Engineer: The target is acetolactate synthase from Rhodobacterales, possibly just one domain: MPIATTWRSTALALLCAAPALAEDAGLIALPSGREVAFHDVIWGEPGPTGLTLRFRFIEPELERALETMNYDEQESDMAYLCETYALDRIASSGPQPSQVVISISDRPVEFGTADPEAVQVFEAYSPEADGCVWEGF

The starting minibinder is: NEQEEFRRYLTDEEFLKKVADKLDEYAPPHIAHILKRILHNLVLLVEEGGYISEEGAQFVRQFIALGKAKTKEEIEEAIKELQELADANQ

A model of the two together, with the target as the first chain:
Amino acid sequence: MPIATTWRSTALALLCAAPALAEDAGLIALPSGREVAFHDVIWGEPGPTGLTLRFRFIEPELERALETMNYDEQESDMAYLCETYALDRIASSGPQPSQVVISISDRPVEFGTADPEAVQVFEAYSPEADGCVWEGF
Amino acid sequence: NEQEEFRRYLTDEEFLKKVADKLDEYAPPHIAHILKRILHNLVLLVEEGGYISEEGAQFVRQFIALGKAKTKEEIEEAIKELQELADANQ
């Protein structure tokens, strides 16, 4: 049995046996210094302004982060996700939505259900050629 | 139930406009912006089918008090309570 074949197989097994390495590409650094993981995109669900595209992110320590951040930092982080993550993927994904919703949750939540244990934040934007326009009051 | 009551207020466009207008009239611009952003986050949470936490519920109760307030003194007290809640959560 060749040592070189055993060595190659052992190295591949080590890479396969470390599943944490397979998840390395998901973290997004926010302007505040927080990190979030992309979770999914919800397409085609009705929203108040027509076609809505929902970009959903996970931050396990979200509740603690919200306790220590000022609201200007929270506003900047949410806008950053719309402008830098969502806008690029709208252009490559087909039809233009009239609304982008950004969400961060401390855990996965099934779309359309309420989870009393989940901490979640949401913002809504109108996507434009040069940025995301906040749809607030 | 309280969640259902809050959802009724947070989906009432006339009520929300009244609250936002009082914030603009009676609070400094920076404070009005922060509080309107908090209110908008709660509105979106309800629209997206989420659960209003006890922390969120504390804000909603004061936004409701603000919207119902009839006198300058009542309005200013509700805004003060909202500011204290916002400061406690920084």

Where do they meet?

Analyst: Mainly along the binder's third helix. It crosses the target's helical Tyr71 and Glu75, strand residues Arg54, Phe122 to Ala124 and Trp134, and the loop ending in Phe137. Every structure and outcome here is a computer prediction, not a measurement.

Engineer: Binder Asn41 grazes target Phe122 and Glu123, while Leu44 rests against both and Ala124. What's the verdict on N41P with L44D?

Analyst: Very unfavourable, with far weaker predicted binding. The mutant has no reliable placement. Proline may disrupt the helix, and aspartate puts charge into a greasy contact, but their effects can't be separated.

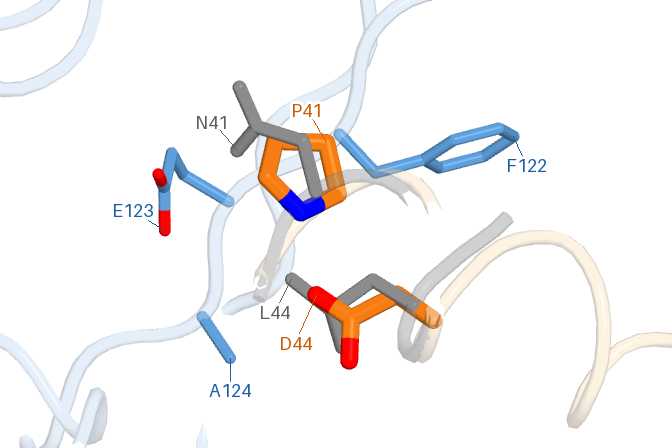
L44D and N41P laid onto the earlier pose near target Phe122, Glu123 and Ala124, with old side chains gray, new ones orange and target residues blue. In every panel, a dashed line is a polar contact in that particular model; a bond that most other predictions lack is treated as absent in the text.

Engineer: Gly49, in a binder loop, brushes target Thr113 and Ala114. Does G49F weaken the interaction?

Analyst: Yes, severely in the prediction, and the docking becomes uncertain. The loop may need glycine's flexibility or lack room for a ring.

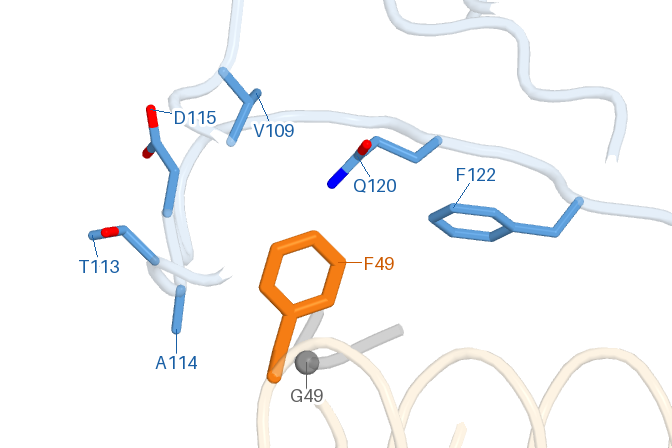
G49F near target Thr113, Ala114 and Phe122.

Engineer: Leu16, in the binder's second helix, touches target Phe137. Glu48 forms a salt bridge with target Arg54 and contacts Phe122. How would binding shift with L16Y and E48M?

Analyst: It would likely weaken. Tyr16 keeps Phe137, and Met48 lies against target Arg54, Val101, Phe111 and Phe122. That extra packing may not repay the lost salt bridge, though Tyr16 could also contribute.

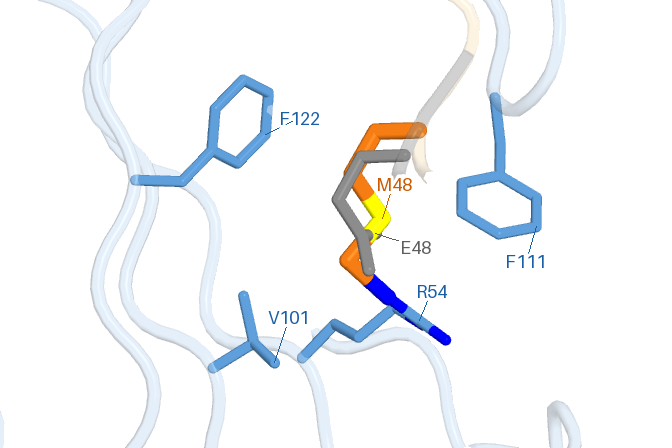
E48M among target Arg54, Val101, Phe111 and Phe122.

Engineer: Binder Ile34 leans on target Tyr71. What's the verdict on I34F?

Analyst: Unfavourable, with weaker predicted binding. Phe34 still meets Tyr71, but neighbouring His33 loses its hydrogen bond to target Glu75. The larger ring perhaps nudges the helix.

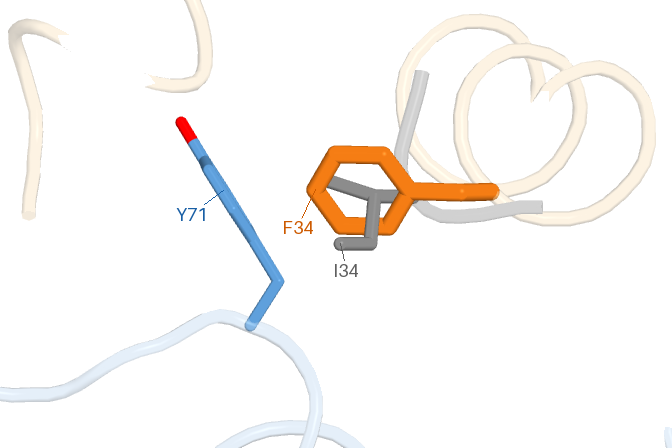
I34F beside target Tyr71.

Engineer: Binder Lys36 touches target Phe137. Arg37 lies against target Glu75 and Trp134 and pairs with Glu123. Do K36R and R37E weaken the interaction?

Analyst: Yes, the modelled interaction is far weaker, with no dependable pose. Reversing a charge between acidic residues is the likelier cause, although neither substitution appears alone.

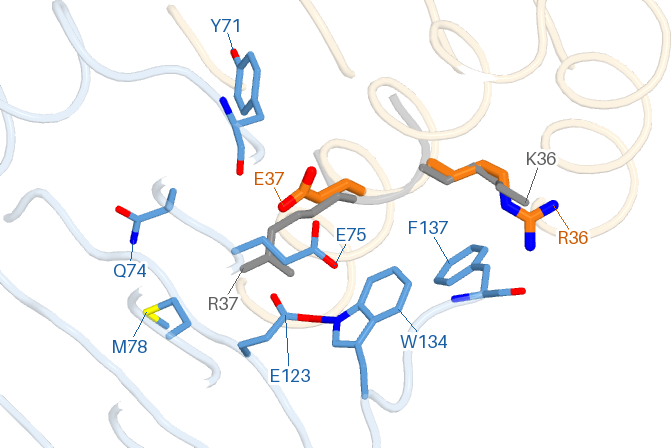
R37E and K36R near target Glu75, Glu123, Trp134 and Phe137.

Engineer: Binder Leu45 sits against target Phe122. How would binding shift with L45V?

Analyst: It would probably not shift. Valine still reaches the ring, so leucine's extra length seems dispensable.

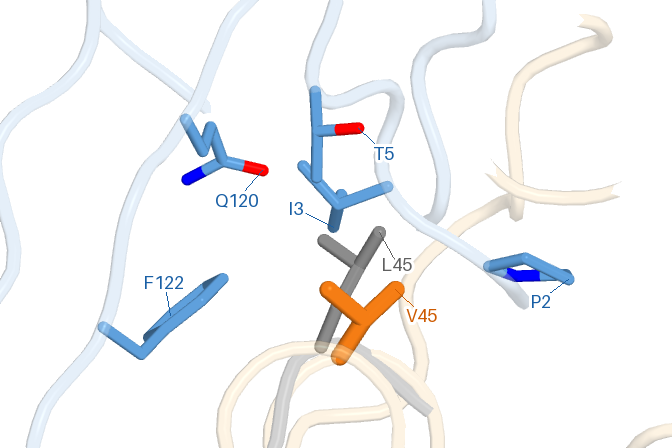
L45V near target Gln120 and Phe122.

Engineer: And the verdict on L45E, at that same Phe122 contact?

Analyst: Neutral. Predicted binding is about unchanged. Glu45 keeps the contact, and binder Asn41 gains a hydrogen bond to Phe122's backbone. Perhaps the glutamate's carbons touch the ring while its charge stays in water.

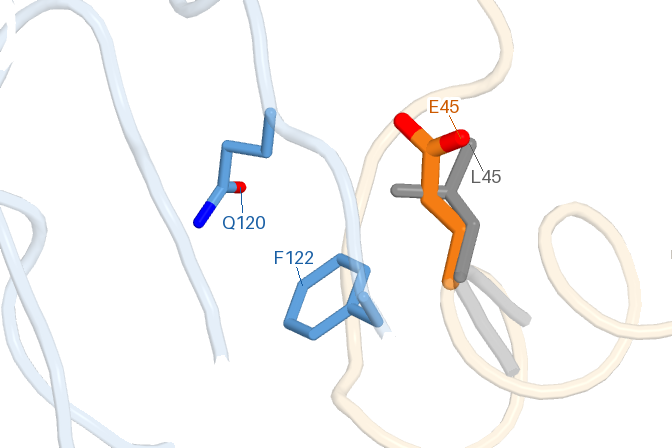
L45E beside target Gln120 and Phe122.

Engineer: Back to binder Glu48, which touches target Phe122 and pairs with Arg54. Does E48K weaken the interaction?

Analyst: Yes, it's predicted to, and the binding geometry becomes uncertain. Lysine presumably turns attraction to Arg54 into repulsion.

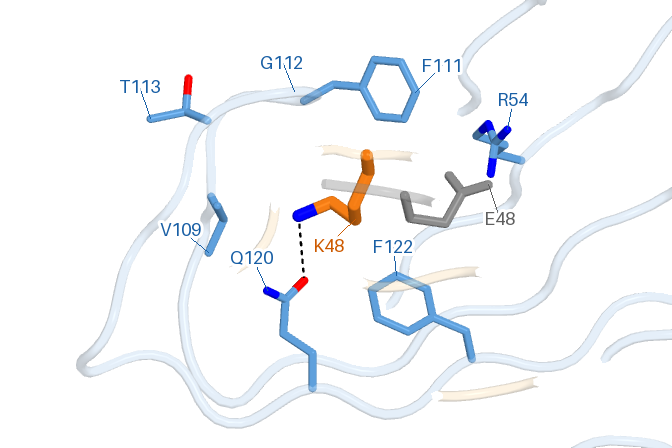
E48K near target Arg54, Phe111 and Phe122.

Engineer: How would binding shift if that same Arg54 partner took on E48D?

Analyst: It would probably strengthen, and this mutant becomes the baseline. Asp48 keeps the salt bridge and Phe122, adds target Phe111, and makes a backbone hydrogen bond with Gly112. Binder His40 and Asn41 gain hydrogen bonds to the target backbone, though His40 loses Trp134 and Gly136. A shorter acid may let the helix end settle closer while preserving the charge.

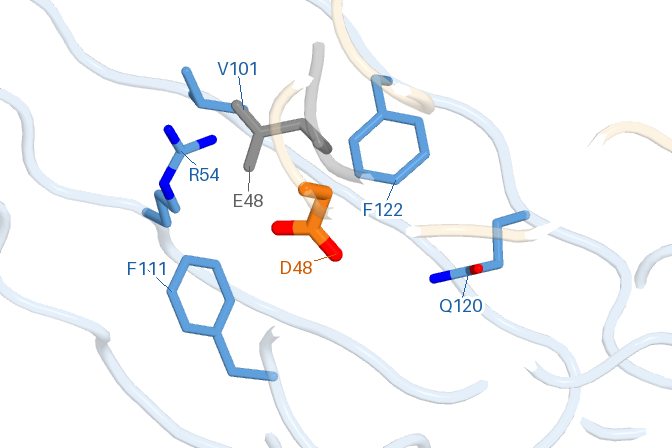
E48D among target Arg54, Phe111 and Phe122.

Engineer: Binder Ala20, in the second helix, touches target Phe137, while His30, in the third, has no lasting partner. What's the verdict on A20V with H30R?

Analyst: Favourable: predicted binding improves, and both enter the baseline. Val20 holds Phe137 as binder Leu16 slips away, and Arg30 forms a salt bridge with target Asp72. A fuller nonpolar contact or the new charge pair could explain the gain.

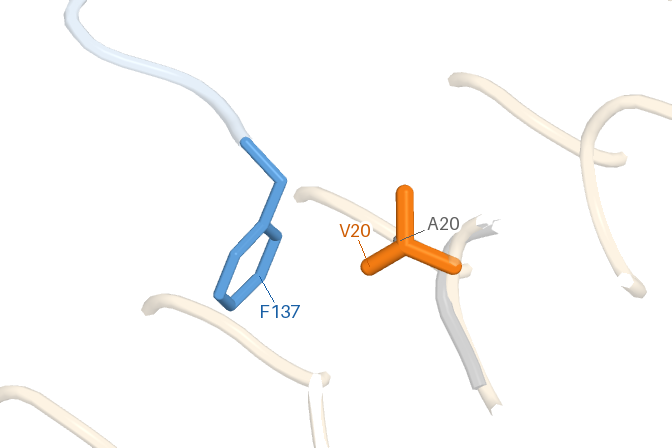
A20V beside target Phe137.

Engineer: Binder His40 now hydrogen-bonds to the backbone of target Glu135 and touches Phe137. Does H40K weaken the interaction?

Analyst: No, the modelled interaction tightens, so Lys40 joins the baseline. It bonds to target Gly136's backbone instead and keeps Phe137, which binder Val43 now also contacts. Lysine's flexible chain plausibly lines the ring while its amine reaches a carbonyl.

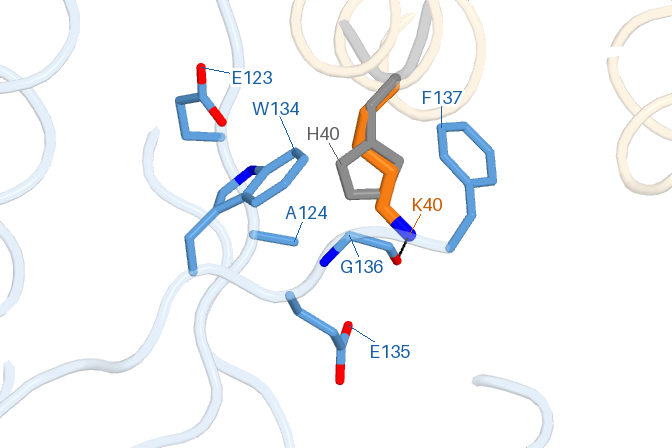
H40K near target Glu135, Gly136 and Phe137.

Engineer: With Lys40 on target Gly136 and Phe137, how would binding shift with K40V?

Analyst: It would likely weaken. Val40 touches Phe137, but its side chain can't hydrogen-bond, and binder Lys36 and Val43 lose that ring. A new salt bridge from binder Glu47 to target Arg54 apparently doesn't compensate.

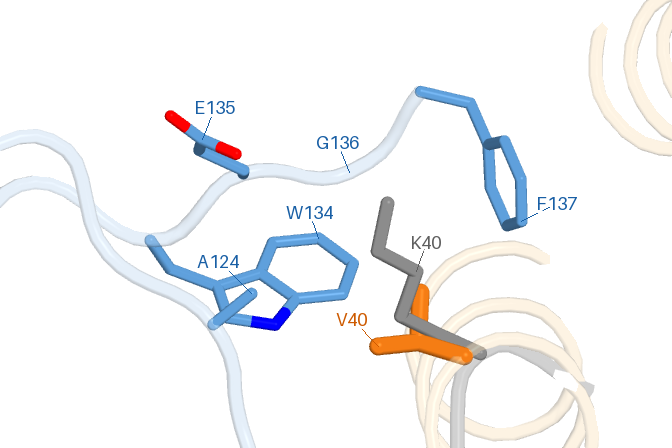
K40V near target Gly136 and Phe137.

Engineer: Binder Leu39 also rests on target Phe137. What's the verdict on L39Y?

Analyst: Neutral, with similar predicted binding, so the baseline keeps leucine. Tyr39 maintains the contact, suggesting room for a ring but little benefit from one.

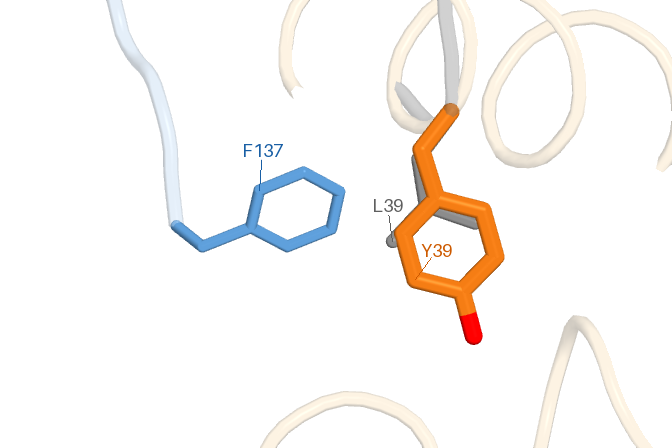
L39Y beside target Phe137.

Engineer: Binder Arg37 now forms salt bridges with target Glu75 and Glu123 and lies against Trp134. Does R37T weaken the interaction?

Analyst: Yes, predicted binding falls sharply. Thr37 retains only a hydrogen bond to Glu75, and binder Lys36 leaves target Phe137. Together with the earlier charge reversal, this suggests the site needs a long, positive side chain.

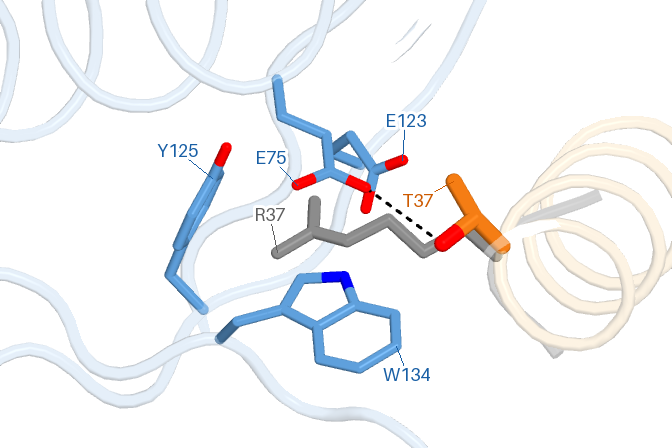
R37T among target Glu75, Glu123 and Trp134.

Engineer: Binder Leu16 now only skims target Phe137, while Lys40 contacts it and bonds to Gly136. How would binding shift with L16Y and K40Y?

Analyst: It would likely weaken greatly, and no convincing complex emerges. The rings may crowd Phe137 while lysine's hydrogen bond is lost, but neither substitution can be singled out.

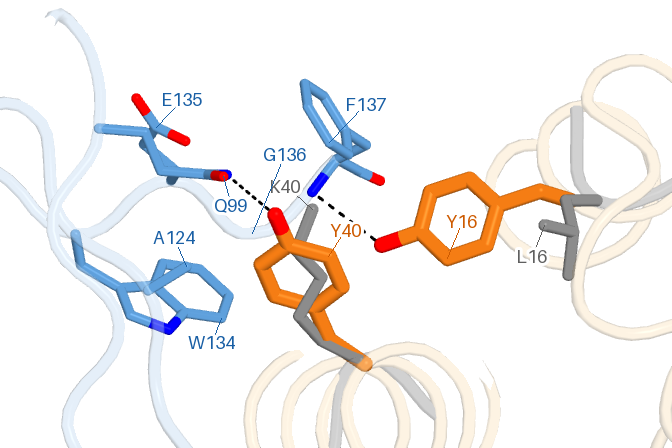
K40Y and L16Y near target Trp134, Gly136 and Phe137.

Engineer: Binder Leu44 covers target Phe122, Glu123 and Ala124. What's the verdict on L44E?

Analyst: Unfavourable, with weaker predicted binding. Glu44 keeps Phe122 and Ala124 but comes close to target Glu135. Like-charge repulsion and a poorer hydrophobic fit are plausible causes.

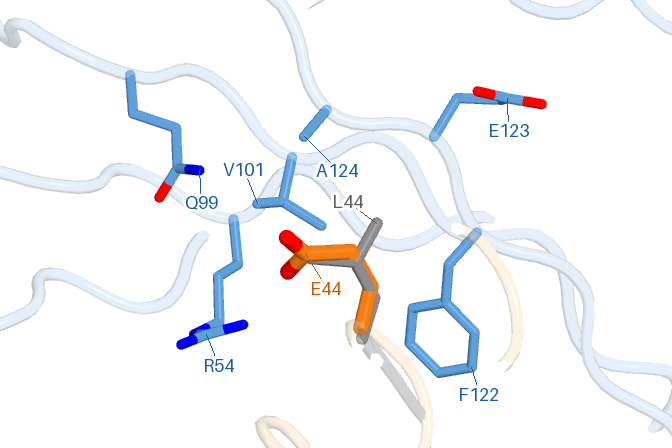
L44E over target Phe122, Glu123 and Ala124.

Engineer: Binder Asn41 hydrogen-bonds to target Phe122's backbone, and Leu45 touches that residue too. Do N41S and L45P weaken the interaction?

Analyst: Yes, in the prediction. Ser41 and Pro45 preserve those contacts, but binder Asp48 and Gly49 lose backbone hydrogen bonds to target Gly112 and Ala114. Proline may distort the helix end, though serine could share the responsibility.

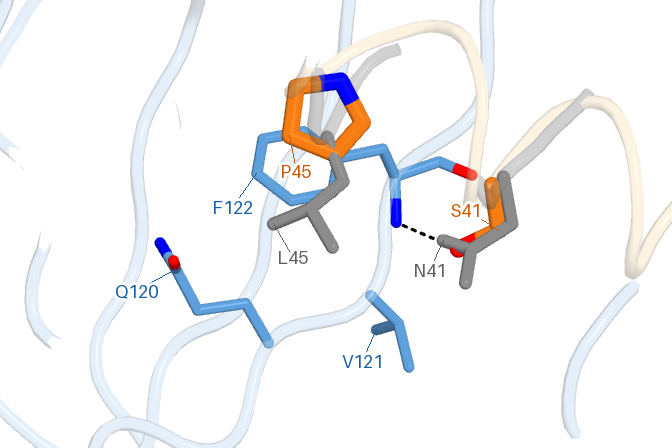
N41S and L45P near target Gln120, Val121 and Phe122.

Engineer: Binder Leu44 spans target Phe122 to Ala124, and Leu45 shares Phe122. How would binding shift with L44K and L45F?

Analyst: It would likely be far weaker, with no settled placement. Every mutant with a charge at 44 fares worse, which points toward lysine, but Phe45's bulk may also matter.

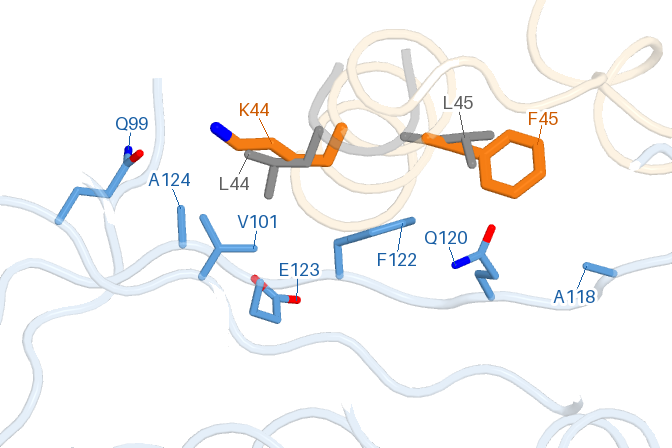
L44K and L45F near target Phe122, Glu123 and Ala124.

Engineer: Which design comes out best?

Analyst: The one carrying A20V, H30R, H40K and E48D. Its predicted binding is far better than the start's, with a confidently modelled interface: NEQEEFRRYLTDEEFLKKVVDKLDEYAPPRIAHILKRILKNLVLLVEDGGYISEEGAQFVRQFIALGKAKTKEEIEEAIKELQELADANQ

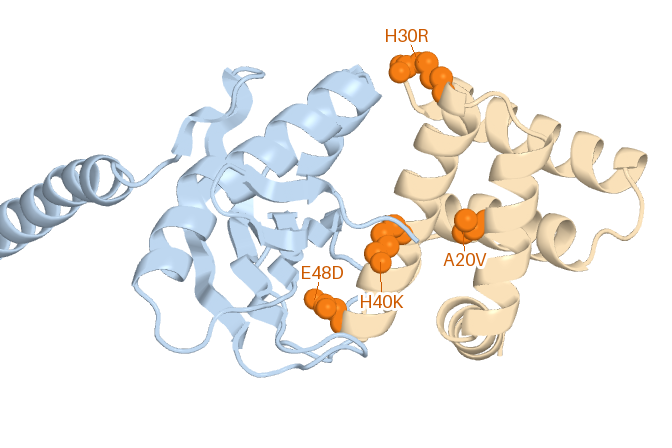
The final complex, with the target pale blue, the binder pale orange and side chains that differ from the start as orange spheres.

Engineer: What does this target want from a binder?

Analyst: The predictions favour a helix with matched charges: arginine at 37 between target Glu75 and Glu123, and a short acid at 48 facing Arg54. They favour lysine at 40, reaching target Gly136's backbone and lining Phe137, leucine at 44 over Phe122 and Ala124, and isoleucine at 34 against Tyr71. Valine at 20 on Phe137 and arginine at 30 facing Asp72 are supported only as a pair.

Position 39 tolerates tyrosine, and 45 tolerates valine or glutamate. The predictions argue against removing or reversing the charges at 37 and 48, putting charge at 44, or placing phenylalanine at 34 or 49. Proline within this helix and tyrosine at 16 or 40 also look risky, though that evidence comes only from paired substitutions.